Researcher: The target is ribulose-phosphate 3-epimerase, from the Terrabacteria group.
Target sequence: MFQPVKIAPSILSADFMNLQRDIEAIQAAGAGYVHVDVMDGHFVPNLTMGVPVVKQLKKITDMPLDVHLMISNPLEQLPWFLEAGADIVTVHAEAAAGYQLERAVEMIHAAGAKAAASVKPHTPVEVLAPVMAQLDMVLIMSVEPGFSGQ
Starting binder: QDFEEVLAEFGITIVIKVDIDAFNSKIMEEVREINRKMARKLSKLAKEKDGGSSSSKIEFLLQALKEVQYAVLDMVSKLRRRRDDDDDDDD

Structure prediction before any mutation:
């Protein structure tokens, strides 16, 4: 059956001391991705996780690592996460002015990863139009409890 | 050209993020229902447009994203209702 809408459980609320067990549980329940929320405290008011966690996740699961960059300097940090083994990288349009979003997509693809984009809940999705034909994925965010990554 | 054909042509996936501690098989079932509703709803919207234009296909993809945003709100509302109803039934 055609199912273009997928769900990605975020490990932000996981038991970090038992990540492998939590990932095995979501895989058994039919999840197709491990969603990694990277926040820098500047783009959003939270500071979470980064490259060392992605590297360890790559060792413990074959599930695609869906790395969501909620950071103010995504073009600078993209190479770090691609080298760490991210399978999909999501960049926010609000963090990538001018041609920076197009450049980010090109950098992700050049590394052999899938490129994704997102917008904050109050940003119209139309801002994604310039890269829509090149994206592999679009991440839909919600502020609702259980879906916000908080 | 319908919703499935446009998404397959562009090779694009629409992803909904959920907290891992809120993830369960009920949410997976709701996502399958979102896919069924989207396939029906957007196939009617797609069948009359230019079909061959890249800009009309991008406009269709943008509308699909908005429809997924609406569907997520509906799903959350349903999950809260079912939770509340189940609690009442145990009384």
């Amino acid at each position: 059956m055609f199912q273009p809408v997928k769900i990605a459980p975020s490990i932000l609320s996981a038991d970090f001391m038992n990540l492998q067990r939590d990932i095995e549980a979501i895989q058994a329940a039919g999840a197709g991705y491990v969603h990694v929320d990277v926040m820098d405290g500047h783009f959003v008011p939270n500071l979470t996780m980064g490259v060392p966690v992605v590297k360890q996740l790559k060792k413990i699961t074959d599930m695609p690592l869906d790395v969501h960059l909620m950071i103010s300097n995504p073009l600078e940090q993209l190479p770090w996460f691609l080298e760490a083994g991210a399978d999909i990288v999501t960049v926010h349009a609000e963090a990538a002015a001018g041609y920076q979003l197009e450049r980010a997509v090109e950098m992700i693809h050049a590394a052999g990863a899938k490129a994704a984009a997102s917008v904050k809940p109050h940003t119209p999705v139309e801002v994604l139009a310039p890269v829509m034909a090149q994206l592999d994925m679009v991440l839909i965010m919600s502020v609702e409890p259980g879906f916000s990554g908080q | 050209q319908d919703f499935e054909e446009v998404l397959a042509e562009f090779g694009i996936t629409i992803v909904i993020k959920v907290d891992i501690d809120a993830f369960n098989s009920k949410i997976m079932e709701e996502v399958r229902e979102i896919n069924r509703k989207m396939a029906r709803k957007l196939s009617k919207l797609a069948k009359e447009k230019d079909g061959g234009s890249s800009s009309s296909k991008i406009e269709f993809l943008l509308q699909a994203l908005k429809e997924v945003q609406y569907a997520v709100l509906d799903m959350v509302s349903k999950l809260r209702r079912r939770r509340d109803d189940d609690d009442d039934d145990d009384d």
Every structure and every binding outcome we discuss is a model's output; none has been measured.

Researcher: Should I20V/L61F be avoided, taking the starting design as the incumbent?

Modeller: Yes, predicted binding drops sharply, so the incumbent stays. Binder I20, in helix 2, touches target P9, S10, I11, S13, A14, D22 and I26. V20 keeps only P9, S13, A14 and I26, though its backbone hydrogen bonds to S10 and S13 remain. In helix 4, residue 61 meets target M132 either way. The shorter valine probably fills its site less well, but the two replacements are not separated here.

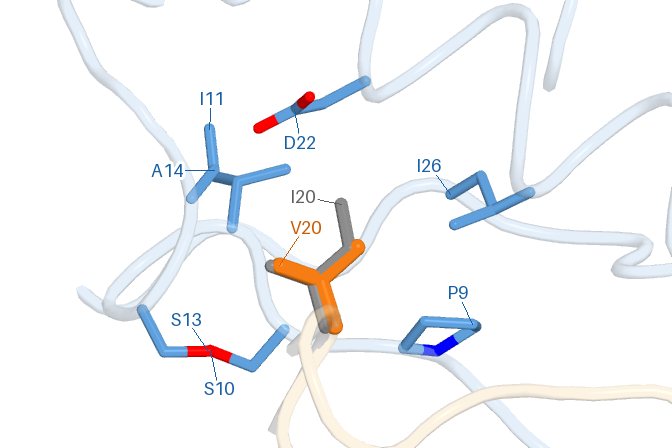
Close-up of I20V with target residues P9, S10, I11, S13, A14, D22 and I26; the old side chain is gray, the new one orange and the target blue. In every panel, a dashed line is a polar contact in that particular model; only those that persist from model to model count as bonds in the text.

Researcher: Quick sanity check on N24F in helix 2: gain, loss, or wash?

Modeller: A gain: the model predicts better binding, and F24 is carried forward. Binder N24 has no steady contact with the target. F24 lies against A25, I26 and A29 on a target helix. A large aromatic side chain likely suits this small, nonpolar patch better than a polar asparagine that leaves it uncovered.

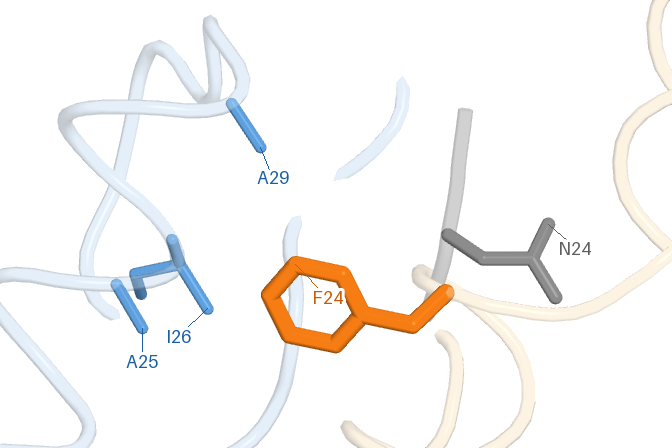
Close-up of N24F with target residues A25, I26 and A29.

Researcher: How would K17H/L62I change the binder's engagement with the target?

Modeller: It weakens engagement greatly, by prediction, and the incumbent is kept. K17, in binder strand 1, pairs its positive charge with target D37 and also touches H35. H17 still hydrogen-bonds to D37 and even gains contacts with L139 and M141, but the salt bridge is gone. In helix 4, I62 keeps L62's contacts with E126, A129 and M132 and adds V125. Losing the charge pair is a plausible cause, though this design alone cannot assign the blame.

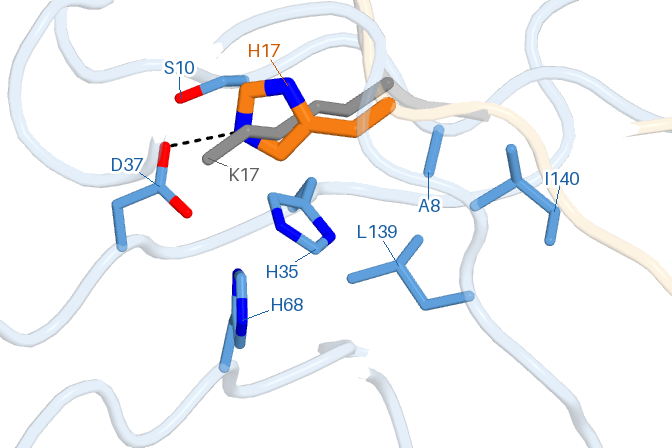
Close-up of K17H with target residues A8, S10, H35, D37, H68, L139 and I140.

Researcher: Would one anticipate the A8E/I12L variant to bind the target less well than the incumbent?

Modeller: No; better binding is anticipated from the model, and both replacements join F24 in the incumbent. Binder residue 8, in helix 1, has no steady target contact as alanine or as glutamate. In the loop before strand 1, I12 touches target M132, whereas L12 reaches L135 and M137. The leucine's new nonpolar contacts may help, but E8 came with it, so neither earns the credit alone.

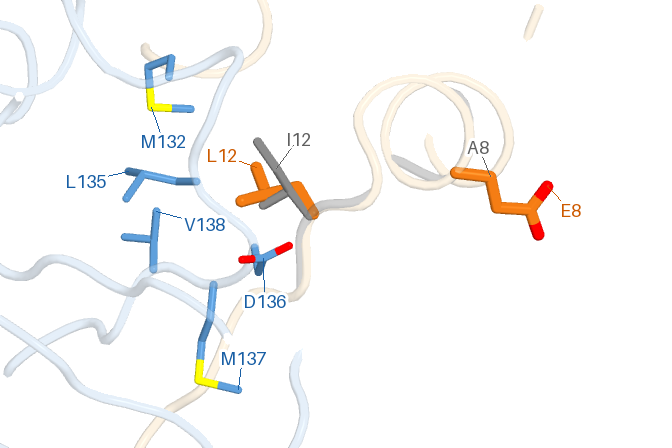
Close-up of I12L and A8E with target residues M132, L135, D136, M137 and V138.

Researcher: If L12I/F24Y were the only difference from the incumbent, would binding remain the same?

Modeller: No, it would decrease by a large margin, according to the prediction. The incumbent keeps L12 and F24. I12 gives up target L135 and M137 and returns to M132. Y24 only grazes I26, where F24 covers A25, I26 and A29. Tyrosine's added polar hydroxyl may sit poorly against that nonpolar patch, but the shares of the two replacements are unknown.

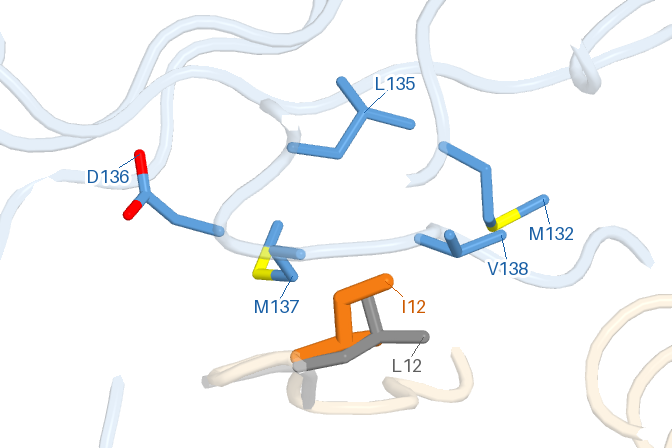
Close-up of L12I with target residues M132, L135, D136, M137 and V138.

Researcher: Should F10Y/L65F be avoided?

Modeller: Not necessarily; predicted binding is about the same, and the incumbent stands. In helix 1, residue 10 touches target A133 as either aromatic. In helix 4, L65 meets V125, M132, V138 and I140; F65 drops M132 but picks up L128 and L139. One nonpolar side chain replaces another, which probably explains the tolerance.

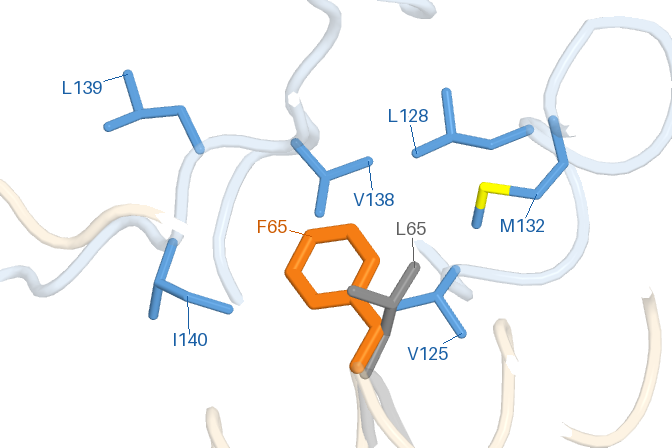
Close-up of L65F with target residues V125, L128, M132, V138, L139 and I140.

Researcher: Quick sanity check on T13I/E30D: gain, loss, or wash?

Modeller: A wash, as modelled, so the incumbent is unchanged. In strand 1, residue 13 keeps its contact with target K6 and its backbone-to-backbone hydrogen bonds with D136 and V138; I13 also touches M137. Residue 30, in helix 3, has no steady target contact before or after. The preserved backbone pairing likely matters more here than the side chain.

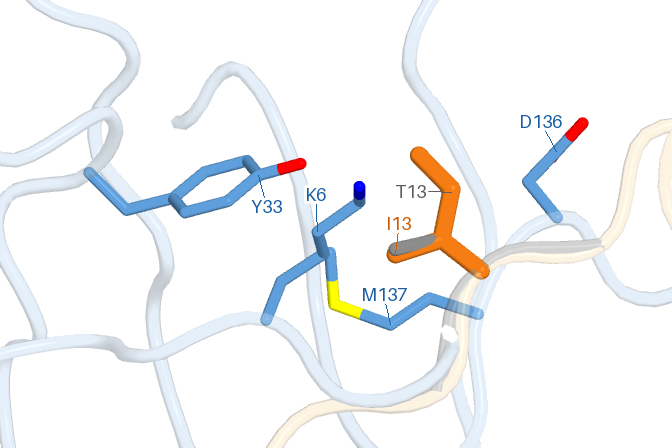
Close-up of T13I with target residues K6, Y33, D136 and M137.

Researcher: How would V15A, also in strand 1, change the binder's engagement with the target?

Modeller: It leaves predicted engagement essentially unchanged, and the incumbent stays. Both V15 and A15 touch target M137, and both keep backbone-to-backbone hydrogen bonds with V138 and I140. Trimming the side chain costs none of these contacts, so its bulk is probably not critical.

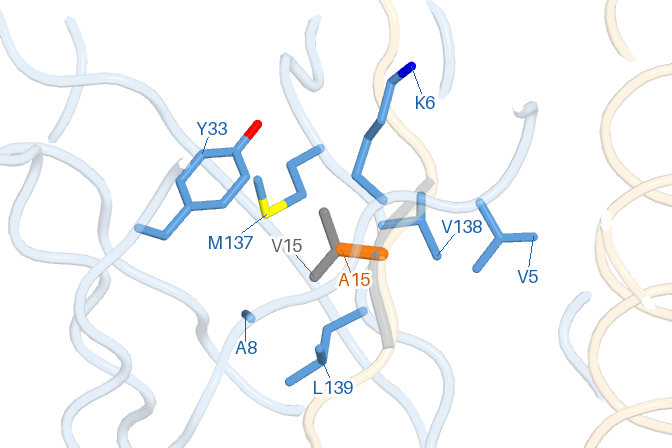
Close-up of V15A with target residues V5, K6, A8, Y33, M137, V138 and L139.

Researcher: Would one anticipate the I14L/L62I variant to bind the target less well than the incumbent?

Modeller: No, comparable binding is anticipated by the model, with no change of incumbent. Residue 14, in strand 1, hydrogen-bonds backbone to backbone with target K6 as isoleucine or leucine. In helix 4, I62 retains E126, A129 and M132 and adds V125. Both replacements swap nonpolar side chains of equal size, a likely reason for the small effect.

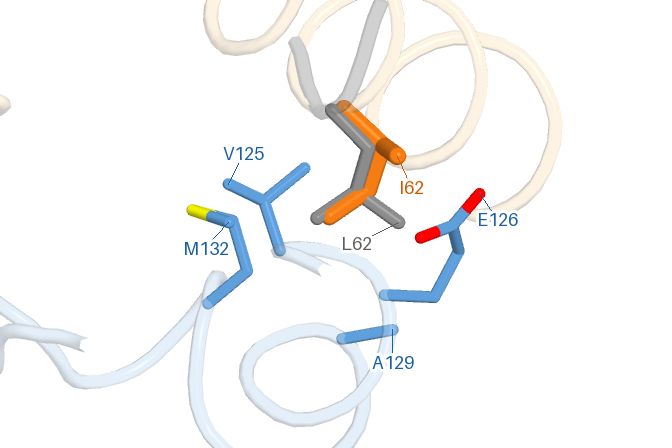
Close-up of L62I with target residues V125, E126, A129 and M132.

Researcher: If I14L/V31L were the only difference from the incumbent, would binding remain the same?

Modeller: Yes, it is predicted to remain about the same, and the incumbent holds. This time L14 touches target V5 and I140 while keeping the backbone bond to K6. In helix 3, residue 31 meets I7 as valine or leucine. The extra contacts bring no predicted benefit, and nothing in the contacts says why.

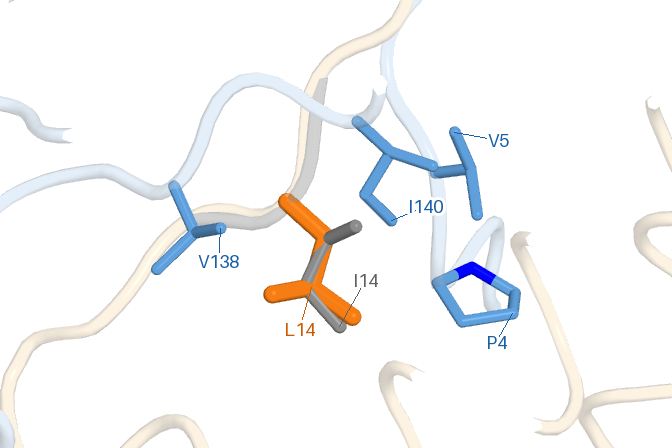
Close-up of I14L with target residues P4, V5, V138 and I140.

Researcher: Should I20M be avoided?

Modeller: Not necessarily; it is predicted to be neutral, and I20 stays in the incumbent. M20 keeps the isoleucine's contacts with target S10, A14 and I26, adds D22, and retains the backbone hydrogen bond to S13. Methionine is long and nonpolar, so it can probably occupy this helix 2 site about as well.

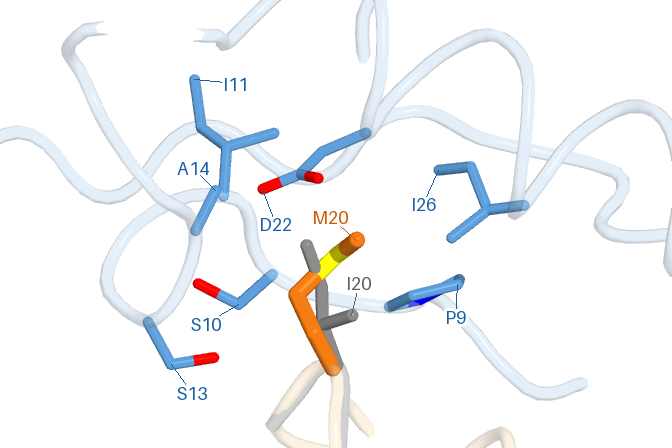
Close-up of I20M with target residues P9, S10, I11, S13, A14, D22 and I26.

Researcher: Quick sanity check on N35K in helix 3: gain, loss, or wash?

Modeller: A loss, and a large one by prediction; the incumbent keeps N35. Asparagine touches target Q3, P4 and V5, and its side chain hydrogen-bonds to the backbone of V5. K35 keeps that bond and gains I7, but leaves Q3 and P4. The longer, charged side chain probably fits this spot less well, even with the hydrogen bond intact.

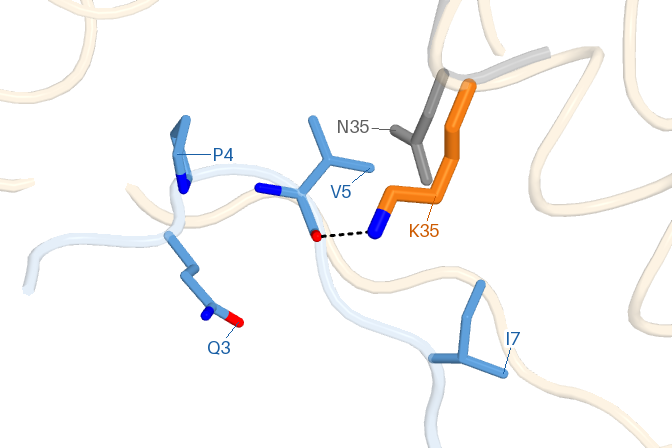
Close-up of N35K with target residues Q3, P4, V5 and I7.

Researcher: How would T13I/V76H change the binder's engagement with the target?

Modeller: It weakens predicted engagement greatly, so the incumbent is retained. I13 keeps K6 and the backbone bonds with D136 and V138. In helix 4, V76 has only a marginal contact with target S142, while H76 touches V143. These contacts do not explain so large a loss. T13I was neutral alongside E30D, which turns suspicion toward V76H, alone or in combination.

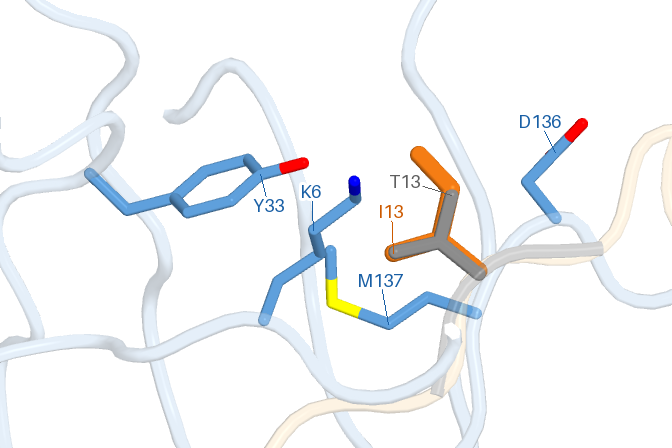
Close-up of T13I, from the design that also carries V76H, with target residues K6, Y33, D136 and M137.

Researcher: Would one anticipate the T13I variant, with nothing else changed, to bind the target less well than the incumbent?

Modeller: No, comparable binding is anticipated from the model, and the incumbent remains. The K6 contact and the backbone bonds with target D136 and V138 all survive. Isoleucine is therefore tolerated at 13, and the loss seen with V76H likely depends on the histidine.

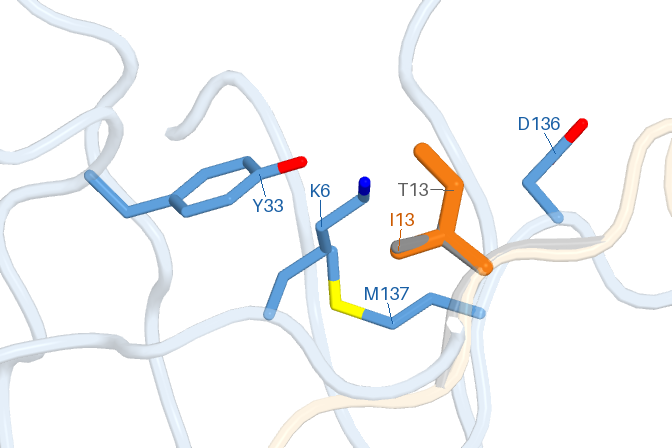
Close-up of T13I as a single replacement, with target residues K6, Y33, D136 and M137.

Researcher: If N35E/K66L were the only difference from the incumbent, would binding remain the same?

Modeller: No, it would decrease greatly, the model predicts, and the incumbent is kept. E35 retains target V5 but loses Q3, P4 and the hydrogen bond to V5's backbone. In helix 4, K66 forms a salt bridge with target E126 and touches V125; L66 has only a slight contact with V125. An uncharged leucine cannot replace that charge pair, but the damage cannot be divided between the two sites.

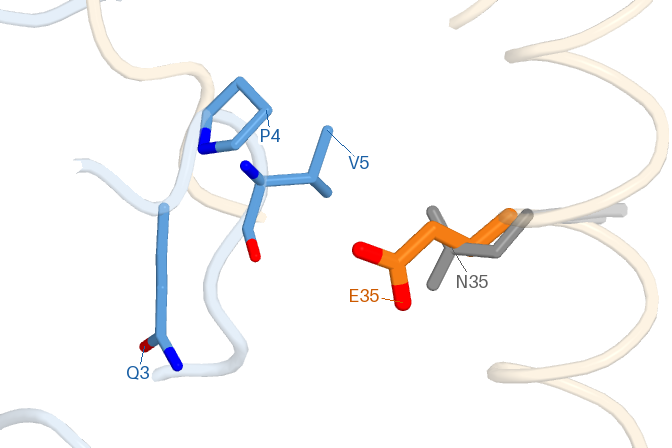
Close-up of N35E with target residues Q3, P4 and V5.

Researcher: Should L12I/L65K be avoided?

Modeller: Yes, predicted binding drops heavily, and the incumbent stays. The model finds no placement of this variant that it trusts, so there are no new contacts to interpret. In the incumbent, L12 touches target L135 and M137, and L65 touches V125, M132, V138 and I140. Putting a charged lysine among those nonpolar residues is a likely problem, though L12I may contribute.

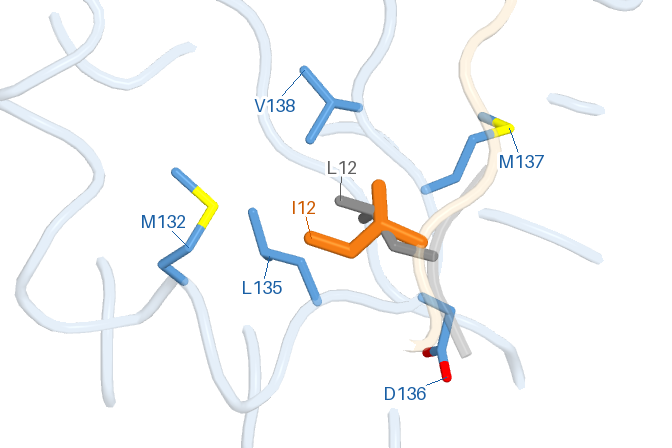
Close-up of L12I with target residues M132, L135, D136, M137 and V138.

Researcher: Quick sanity check on V15T/R36K: gain, loss, or wash?

Modeller: A wash, by prediction, with the incumbent unchanged. T15 keeps target M137 and the backbone bonds with V138 and I140, and adds K6. In helix 3, residue 36 makes only a faint contact with M1 as arginine or lysine. As with V15A, the strand pairing persists, which probably accounts for the tolerance.

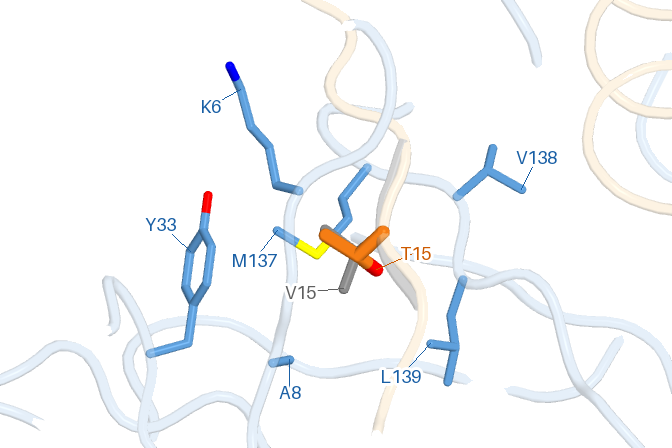
Close-up of V15T with target residues K6, A8, Y33, M137, V138 and L139.

Researcher: How would L62I alone change the binder's engagement with the target?

Modeller: It leaves predicted engagement about the same, so the incumbent stands. I62 keeps target E126, A129 and M132 and adds V125, a conservative nonpolar swap. This also makes K17H the likelier source of the large loss when those two came together.

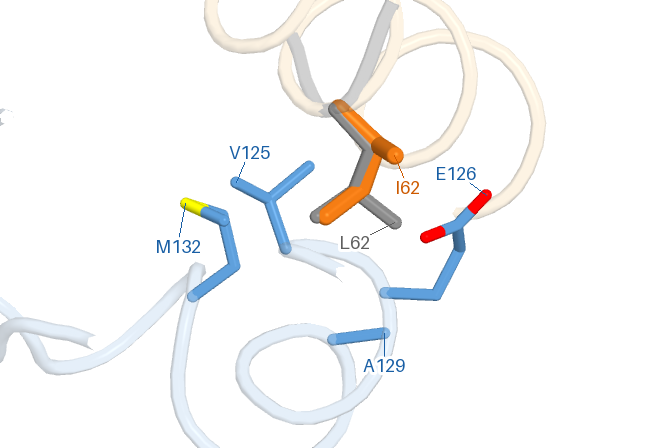
Close-up of L62I as a single replacement, with target residues V125, E126, A129 and M132.

Researcher: Which design is the overall best?

Modeller: The incumbent carrying N24F/A8E/I12L, which is predicted to bind better than the starting design.
Final binder: QDFEEVLEEFGLTIVIKVDIDAFFSKIMEEVREINRKMARKLSKLAKEKDGGSSSSKIEFLLQALKEVQYAVLDMVSKLRRRRDDDDDDDD

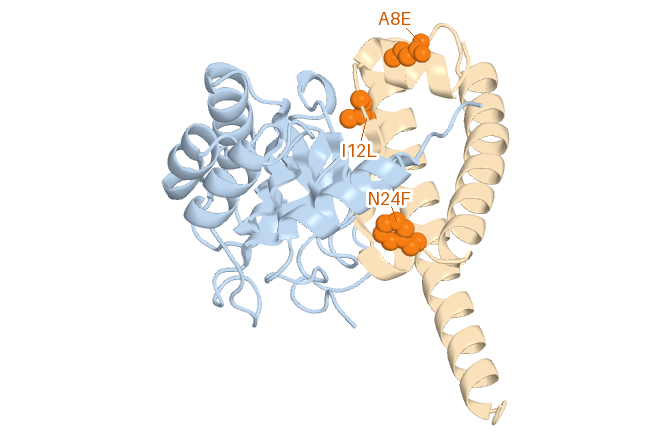
The whole final complex, with the target pale blue, the binder pale orange and the side chains that differ from the start shown as orange spheres.

Researcher: What does this target want from a binder?

Modeller: The predictions favor a binder strand that pairs, backbone to backbone, with target K6, A8, S10, D136, V138 and I140. While that pairing holds, binder positions 13, 14 and 15 accept several side chains.

Around it, nonpolar contacts carry much of the interface. Position 24 favors phenylalanine against A25, I26 and A29; asparagine is predicted to be worse, and tyrosine is doubtful because it was tried only with L12I. Position 20 accepts isoleucine or methionine, while valine is suspect but was not tested alone. Position 62 accepts leucine or isoleucine, and position 65 leucine or, alongside F10Y, phenylalanine. Lysine at 65 looks risky. Leucine at 12 appears in the best design, but its own contribution is unresolved.

Polar and charged side chains matter at particular places. Keep N35 near Q3, P4 and V5: lysine alone is predicted to be much worse, and glutamate also fared badly, though alongside K66L. Keep K17 opposite D37, since histidine is the likely culprit in its failed pair. K66 opposite E126 is a sensible charge match to preserve, though its loss was never isolated. Avoid histidine at 76 as well, even though the contacts do not show why.